# Mutating a minibinder against ribosomal protein uL24

The binder covers a loop-rich surface of uL24, a large ribosomal subunit protein from Xanthomonas oryzae pv. oryzae. This surface combines positively charged arginines, a polar stretch and the N-terminal methionine, and the 83-residue minibinder meets it with its second and third helices and the loop between them. All structures and binding effects described here are computed, not measured.

Target sequence: MANRIKKGDQVVINTGKDKGKQGEVLRVDGDRVIVSNANLIKRHTKPNPQAGVAGGVVEREASIHISNVNIVNPATGKGERVGFKVLEDGRKLRVFRSSGEALDA

Starting binder: DRAREIIRERVRALPPGGREKLKQGIEIVNDFFDEADEEDDDEAYDMYKAIAGLFHLMLDKLANDEPYDFDEFKNEIRSALNR

In silico complex, binder last:
């Protein structure tokens, strides 16, 4: 499964506890992505009084597999299938298949 | 069609907590997904992507020792296949 998602893309989560949530891609790691404020996991931090850290529960985004996200088309507000248009110089331009419009103007 | 039946049989035989069998299932579904993507079959593309997503979600739960409902997982796969 090829990854067509880039850092900065708006995506919607398709499955799990965050189904329907939209967010920005913060990082891409192979076939997994980190989406802002999605797939939050709780971690307990130790108190460190000398550093001014009282301790507590910290939430961090865990990675999500690309099969569980779709890129949001701003024209429709929905997650949509993205294809490619191959330019004359061999560059690939990402496009929404529904309209043929480019994701990157 | 033949691909849907292959996936149905794989899911029917899938043991609870079978991480390796889940990985094998993902490979099969990815092959069907890649074929649908290449042939511009939007309906099959959407279906196989959804199925792959469910497999990866279950695999993540097993890897993190999270609670999971294996029967619900199987039912969601069947629903995506239009049973």

Each design adds mutations to the parent sequence, meaning the best binder so far, and is compared with it.

1. With Y45I/A52L, predicted affinity falls sharply, and no reliable bound structure emerges. In helix 3 of the parent, Tyr45 lies against target Arg81, while Ala52 only grazes target Met1 and Ser67. Branched isoleucine may be a poor substitute for a flat ring beside arginine, but the two mutations cannot be separated here.

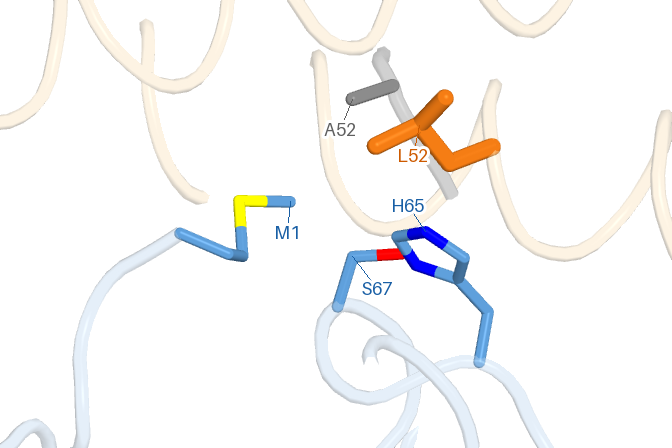
A52L near target Met1, His65 and Ser67, with the old side chain gray, the new one orange and target residues blue. Throughout, dashed lines are the polar contacts of just the one model drawn; the discussion ignores those that don't recur across predictions.

2. D34E/H56N is predicted to be binding-neutral, so the parent stays. The longer Glu34 in helix 2 reaches a hydrogen bond with the backbone of target Met1. In helix 3, Asn56 preserves the histidine's packing and hydrogen bond with target His65 and adds a bond to Ser67, with no evident net benefit.

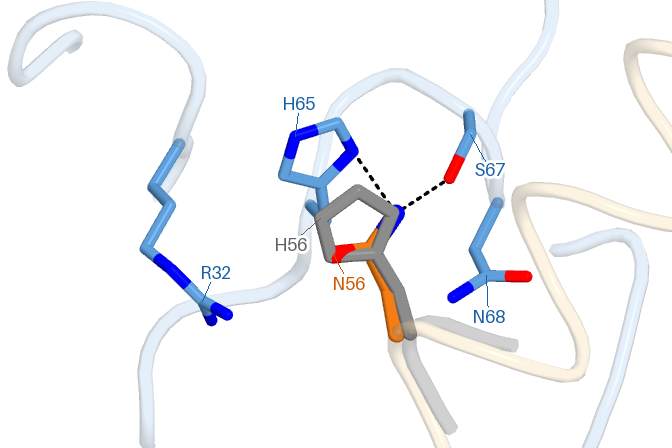
H56N with target Arg32, His65, Ser67 and Asn68.

3. The A36S/K49R variant is computed to bind far worse than the parent, with no dependable placement. Binder Ala36 scarcely meets target Arg81, but Lys49 in helix 3 rests on target Ser67 and hydrogen-bonds to Asn70 and the Val69 backbone. Arginine keeps the charge, though its broader tip may suit this polar site less well.

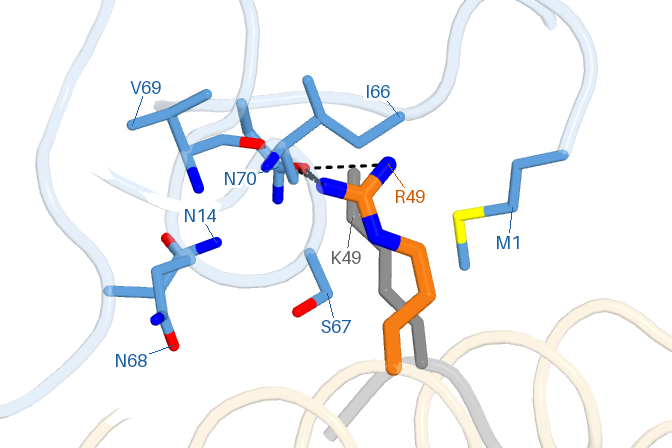
K49R with target Met1, Asn14 and Ile66 through Asn70.

4. The N30V/D34L/D42Y variant is expected to bind much worse, and its position is uncertain. Binder Asn30 and Asp34 only brush target Met1, whereas Asp42 in helix 3 forms salt bridges with target Arg81 and Arg97. Neutral tyrosine cannot replace that charge pairing, a plausible source of the loss.

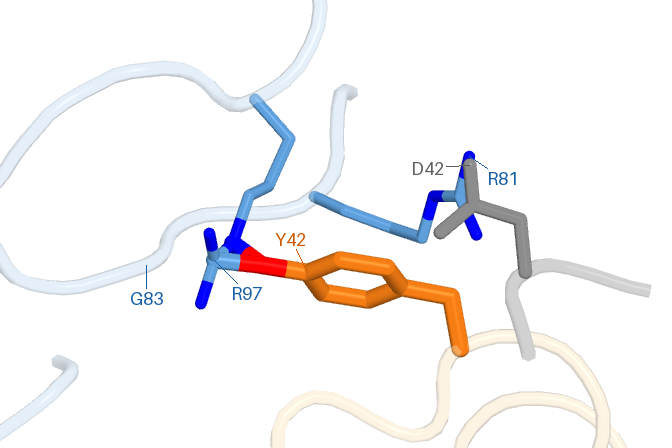
D42Y with target Arg81, Gly83 and Arg97.

5. H56N/A63K tightens the binder's predicted grip, and this becomes the parent sequence. Asn56 retains the packing and hydrogen bond with target His65, while Lys63 in helix 3 makes no lasting contact. Elsewhere, binder Asp34 settles against target Met1, Leu57 meets Thr15, and Lys49 bonds to the Ile66 backbone. H56N also appeared in neutral design 2, so it cannot take sole credit.

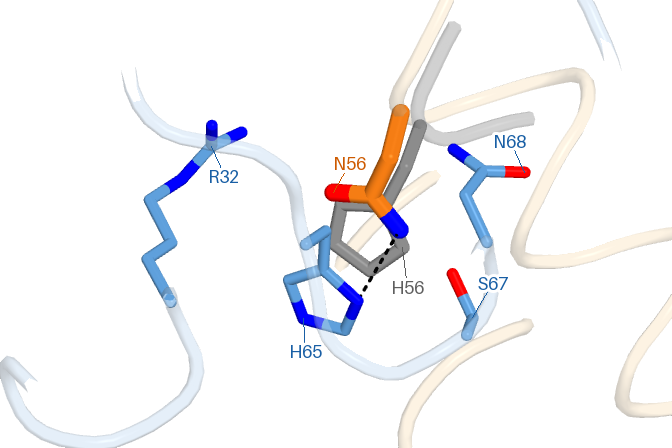
H56N beside target Arg32, His65, Ser67 and Asn68.

6. With F33L/D42F, modelled affinity falls. In helix 2, Leu33 still touches target Met1 but gives up the phenylalanine's contact with Ser67. Binder Phe42 lies against target Arg81, replacing the salt bridges to Arg81 and Arg97. Ring packing seems an inadequate substitute for charge, although F33L may contribute.

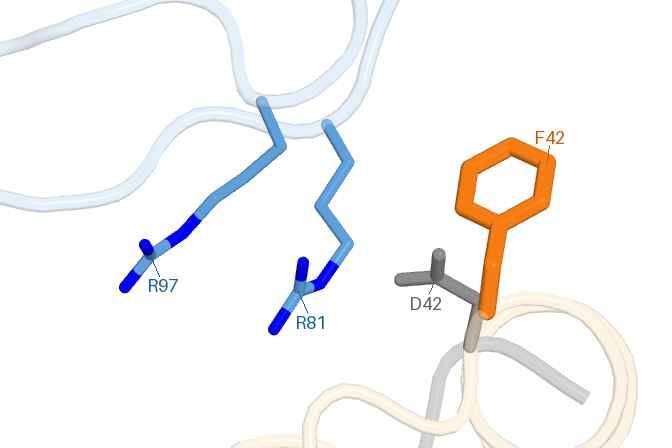
D42F with target Arg81 and Arg97.

7. V11L/R19K is computed to be neutral for binding and is not kept. These conservative swaps, in helices 1 and 2, involve no persistent target contact before or after.

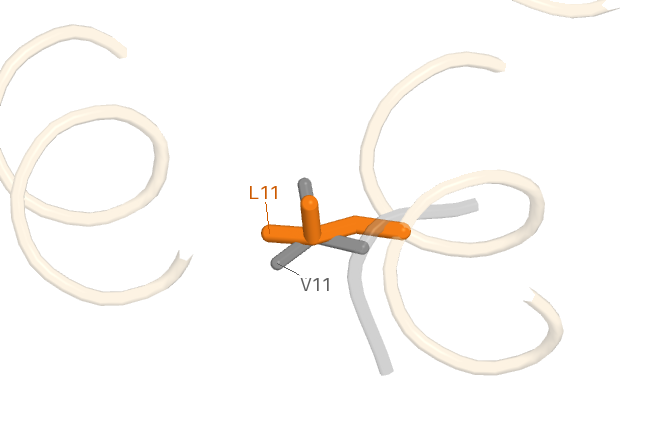
V11L, with no target residue near enough to draw.

8. Against the parent, N30H/D41Q/Y45F is predicted to bind far worse and has no trustworthy bound structure. Binder Asn30 and the loop residue Asp41 are only marginal contacts. Phe45 keeps the ring that lay on target Arg81 but lacks its hydroxyl. That loss, or the reduced negative charge near Arg81, could matter.

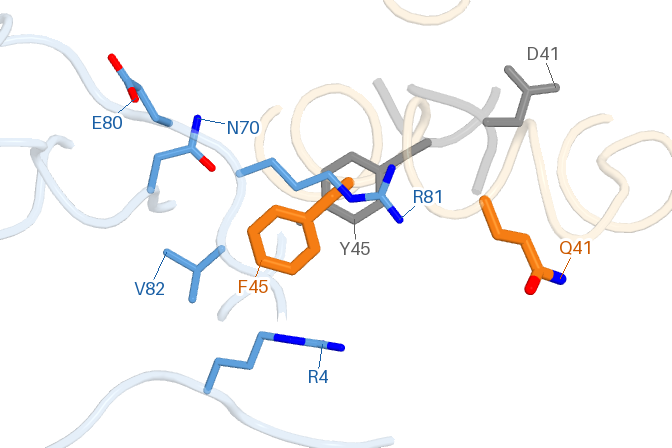
Y45F/D41Q laid onto the parent's pose, with target Arg4, Asn70, Glu80, Arg81 and Val82.

9. The A3P/A52L/F55L variant is expected to bind better and becomes the parent sequence. Leu52 reaches target Met1, giving that hydrophobic side chain a matching partner, while Pro3 and Leu55 make no steady contact. Binder Asn30 and Asp34 gain hydrogen bonds to the Met1 backbone, and Asp40 pairs with target Arg81. A52L is the likeliest contributor, though it is not isolated. Its tolerance here points toward Y45I as the problem in design 1.

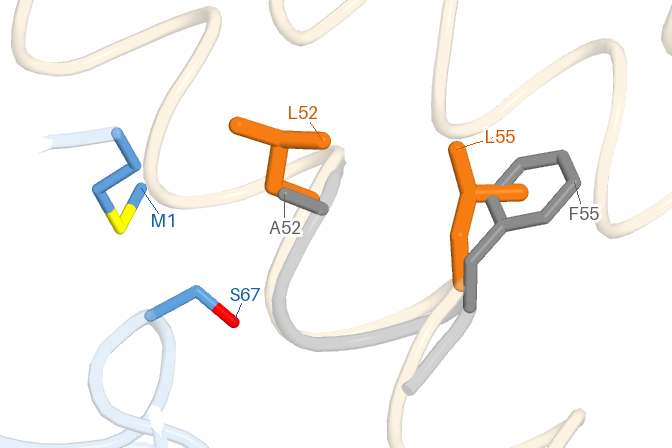
A52L/F55L with target Met1 and Ser67.

10. N30M/Y45D/G53K greatly loosens the modelled grip, leaving the placement unresolved. Methionine lacks the amide through which binder Asn30 can bond to target Met1, and Asp45 removes the ring from target Arg81. Gly53 in helix 3 sits close enough for its backbone to bond to target Asn68, so lysine may not fit.

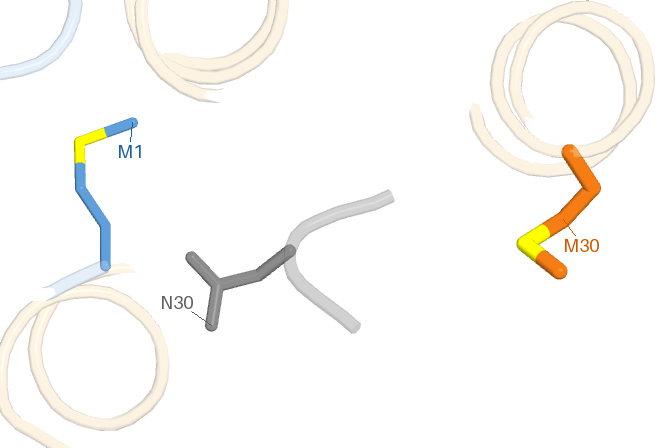
N30M laid onto the parent's pose, with target Met1.

11. With N30I/D34V/G53Q, predicted affinity drops steeply, and no convincing complex forms. Isoleucine and valine side chains cannot make the hydrogen bonds that binder Asn30 and Asp34 offered the target Met1 backbone. Glutamine also adds bulk where Gly53 approaches target Asn68.

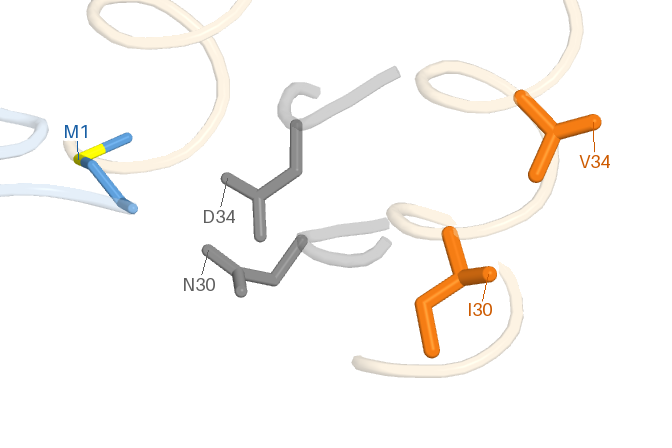
N30I/D34V laid onto the parent's pose, with target Met1.

12. D37E/N56S is a large computed loss for binding. Asp37 in helix 2 bridges target Arg4 and Arg81. Glu37 keeps Arg4 and touches Ala2, but releases Arg81. Binder Ser56 still lies against target His65, yet trades hydrogen bonds with His65 and Ser67 for one with Asn68. Side-chain length may matter even when the chemistry is similar.

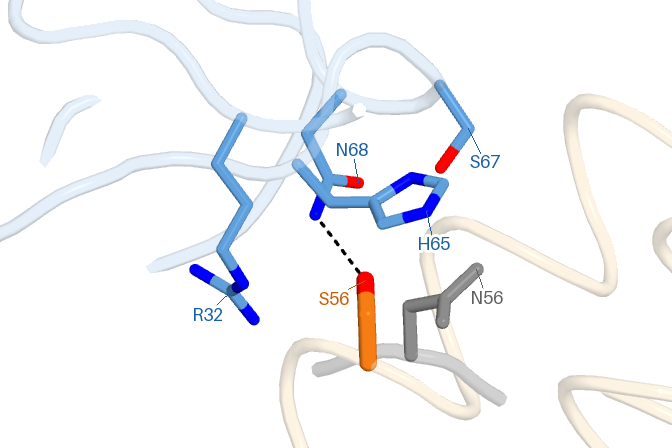
N56S with target Arg32, His65, Ser67 and Asn68.

13. Compared with the parent, A36D/D37A is predicted to bind far worse. Ala37 forfeits the salt bridges to target Arg4 and Arg81, and Asp36 hardly reaches Arg81. Binder Asp40 also loses its pairing with Arg81, and Lys49 its bond to target Asn70. Moving the acid one position along the helix apparently aims it poorly.

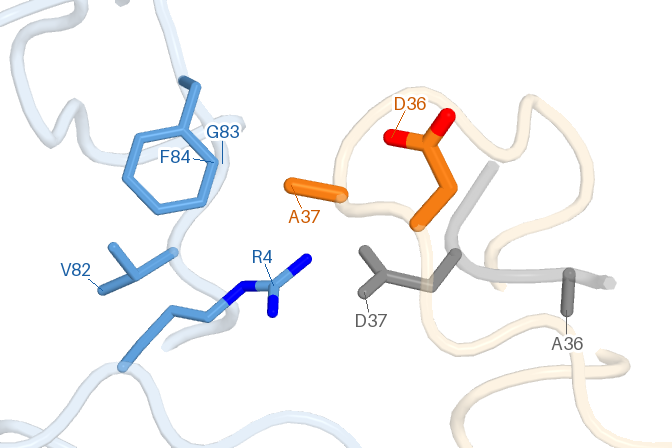
D37A/A36D with the old binder laid onto the new pose, beside target Arg4, Val82, Gly83 and Phe84.

14. The D41E/L52A/K63G variant is expected to bind much worse. Glu41 stays peripheral, and position 63 still has no stable contact, though glycine may weaken the helix. Ala52 no longer reaches target Met1, and the bonds from binder Asn30 and Asp34 to its backbone disappear too. This supports the idea that Leu52 helps hold the target's N-terminus.

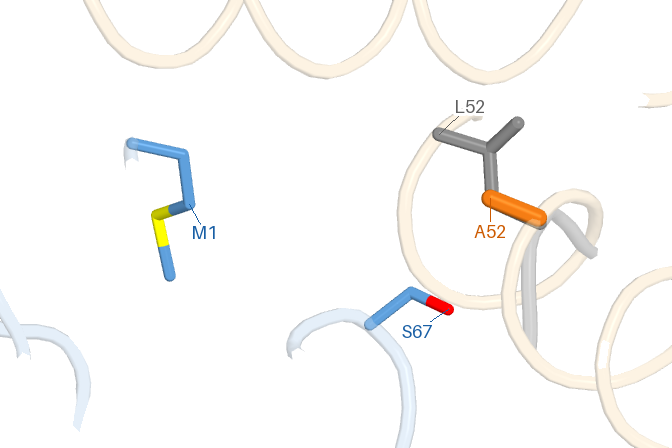
L52A with target Met1 and Ser67.

15. N30Y/D37Q markedly loosens the predicted grip. Tyr30 preserves both the packing and the backbone bond with target Met1. Uncharged Gln37, however, swaps the salt bridges to target Arg4 and Arg81 for a hydrogen bond to Arg4, and binder Asp40 lets go of Arg81. The contacts point to position 37.

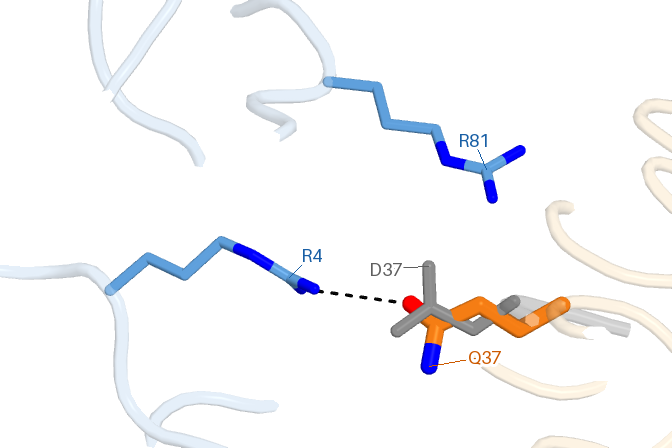
D37Q with target Arg4 and Arg81.

16. With D37Y/D40W/D60W, computed affinity plunges, and the binder finds no reliable position. Bulky aromatics replace the acids that paired with target arginines: Asp37 with Arg4 and Arg81, the loop's Asp40 with Arg81 and Arg97, and Asp60 in helix 3 with Arg32. Both lost charge and crowding could contribute.

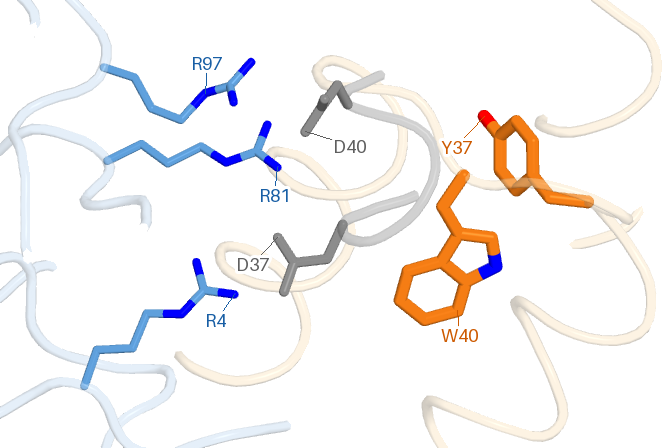
D40W/D37Y laid onto the parent's pose, with target Arg4, Arg81 and Arg97.

17. D34N/Y45M/K49R is a large predicted loss for binding. Asn34 keeps its bond to the target Met1 backbone, and Arg49 retains the lysine's contacts while adding target Met1, Ile66 and Arg81. But Met45 only skims Arg81, and binder Asp37 and Asp40 lose their salt bridges to it, although Asp46 gains one. Losing the ring or enlarging residue 49 may unsettle this arginine.

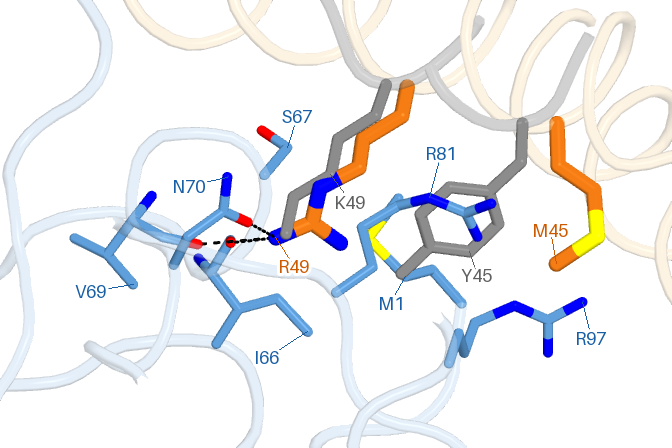
K49R/Y45M with target Met1, Ile66, Ser67, Val69, Asn70, Arg81 and Arg97.

18. Set against the parent, D40S/D42K is modelled as binding far worse, with no credible bound structure. Both binder aspartates paired with target Arg81 and Arg97. Serine removes one charge and lysine reverses the other, probably bringing repulsion.

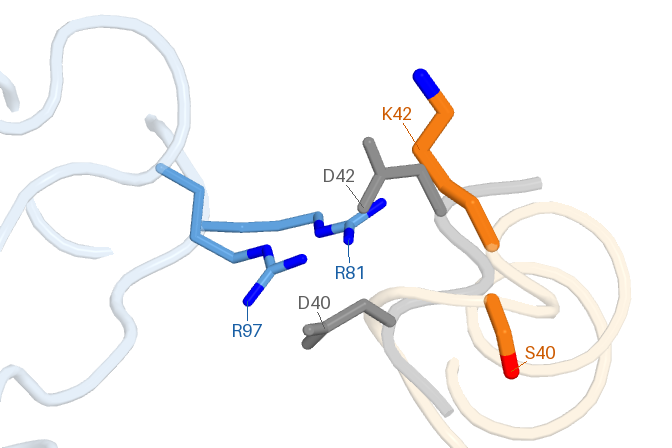
D42K/D40S with target Arg81 and Arg97.

19. The K49D/L52R variant is expected to bind much worse, and its placement is unclear. Aspartate lacks the reach and donor group that binder Lys49 offered target Asn70 and the Val69 backbone. Arg52 puts a charge where leucine made hydrophobic contact with target Met1.

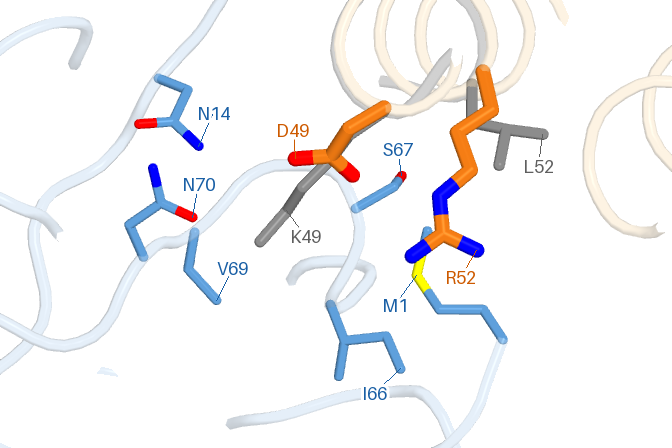
K49D/L52R laid onto the parent's pose, with target Met1, Asn14, Ile66, Ser67, Val69 and Asn70.

The best binder overall is design 9, carrying A3P/A52L/F55L/H56N/A63K. It is predicted to bind far better than the starting sequence, with a confidently modelled interface.

Final binder: DRPREIIRERVRALPPGGREKLKQGIEIVNDFFDEADEEDDDEAYDMYKAILGLLNLMLDKLKNDEPYDFDEFKNEIRSALNR

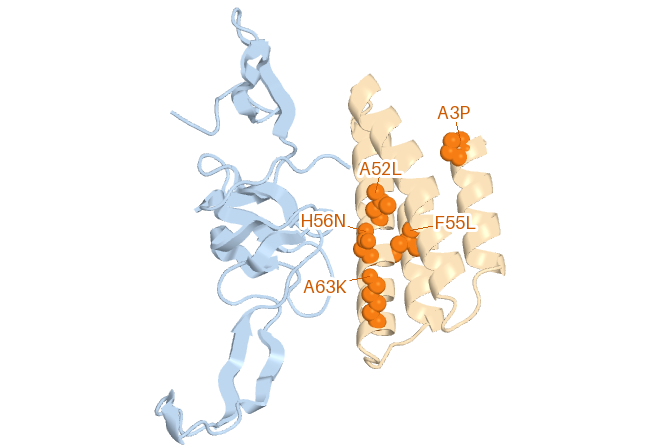
The final complex, with the target pale blue, the binder pale orange and side chains that differ from the start as orange spheres.

Against this target, the predictions favor aspartates at binder positions 37, 40 and 42, facing target Arg4, Arg81 and Arg97, with Tyr45 lying on Arg81. Around target Met1, they favor hydrophobic Phe33 and Leu52, with hydrogen-bonding side chains at 30 and 34. Along the polar stretch from target His65 to Asn70, they favor Lys49, a small Gly53 and asparagine at 56, where histidine also serves. Binder Leu57 against target Thr15 and Asp60 paired with Arg32 complete the interface.

Because mutations came in groups, individual preferences remain inferences. The predictions nevertheless argue against neutralizing or reversing the interface acids, lengthening Asp37, replacing Tyr45 or Lys49 even with similar residues, enlarging Gly53, and shrinking or charging Leu52.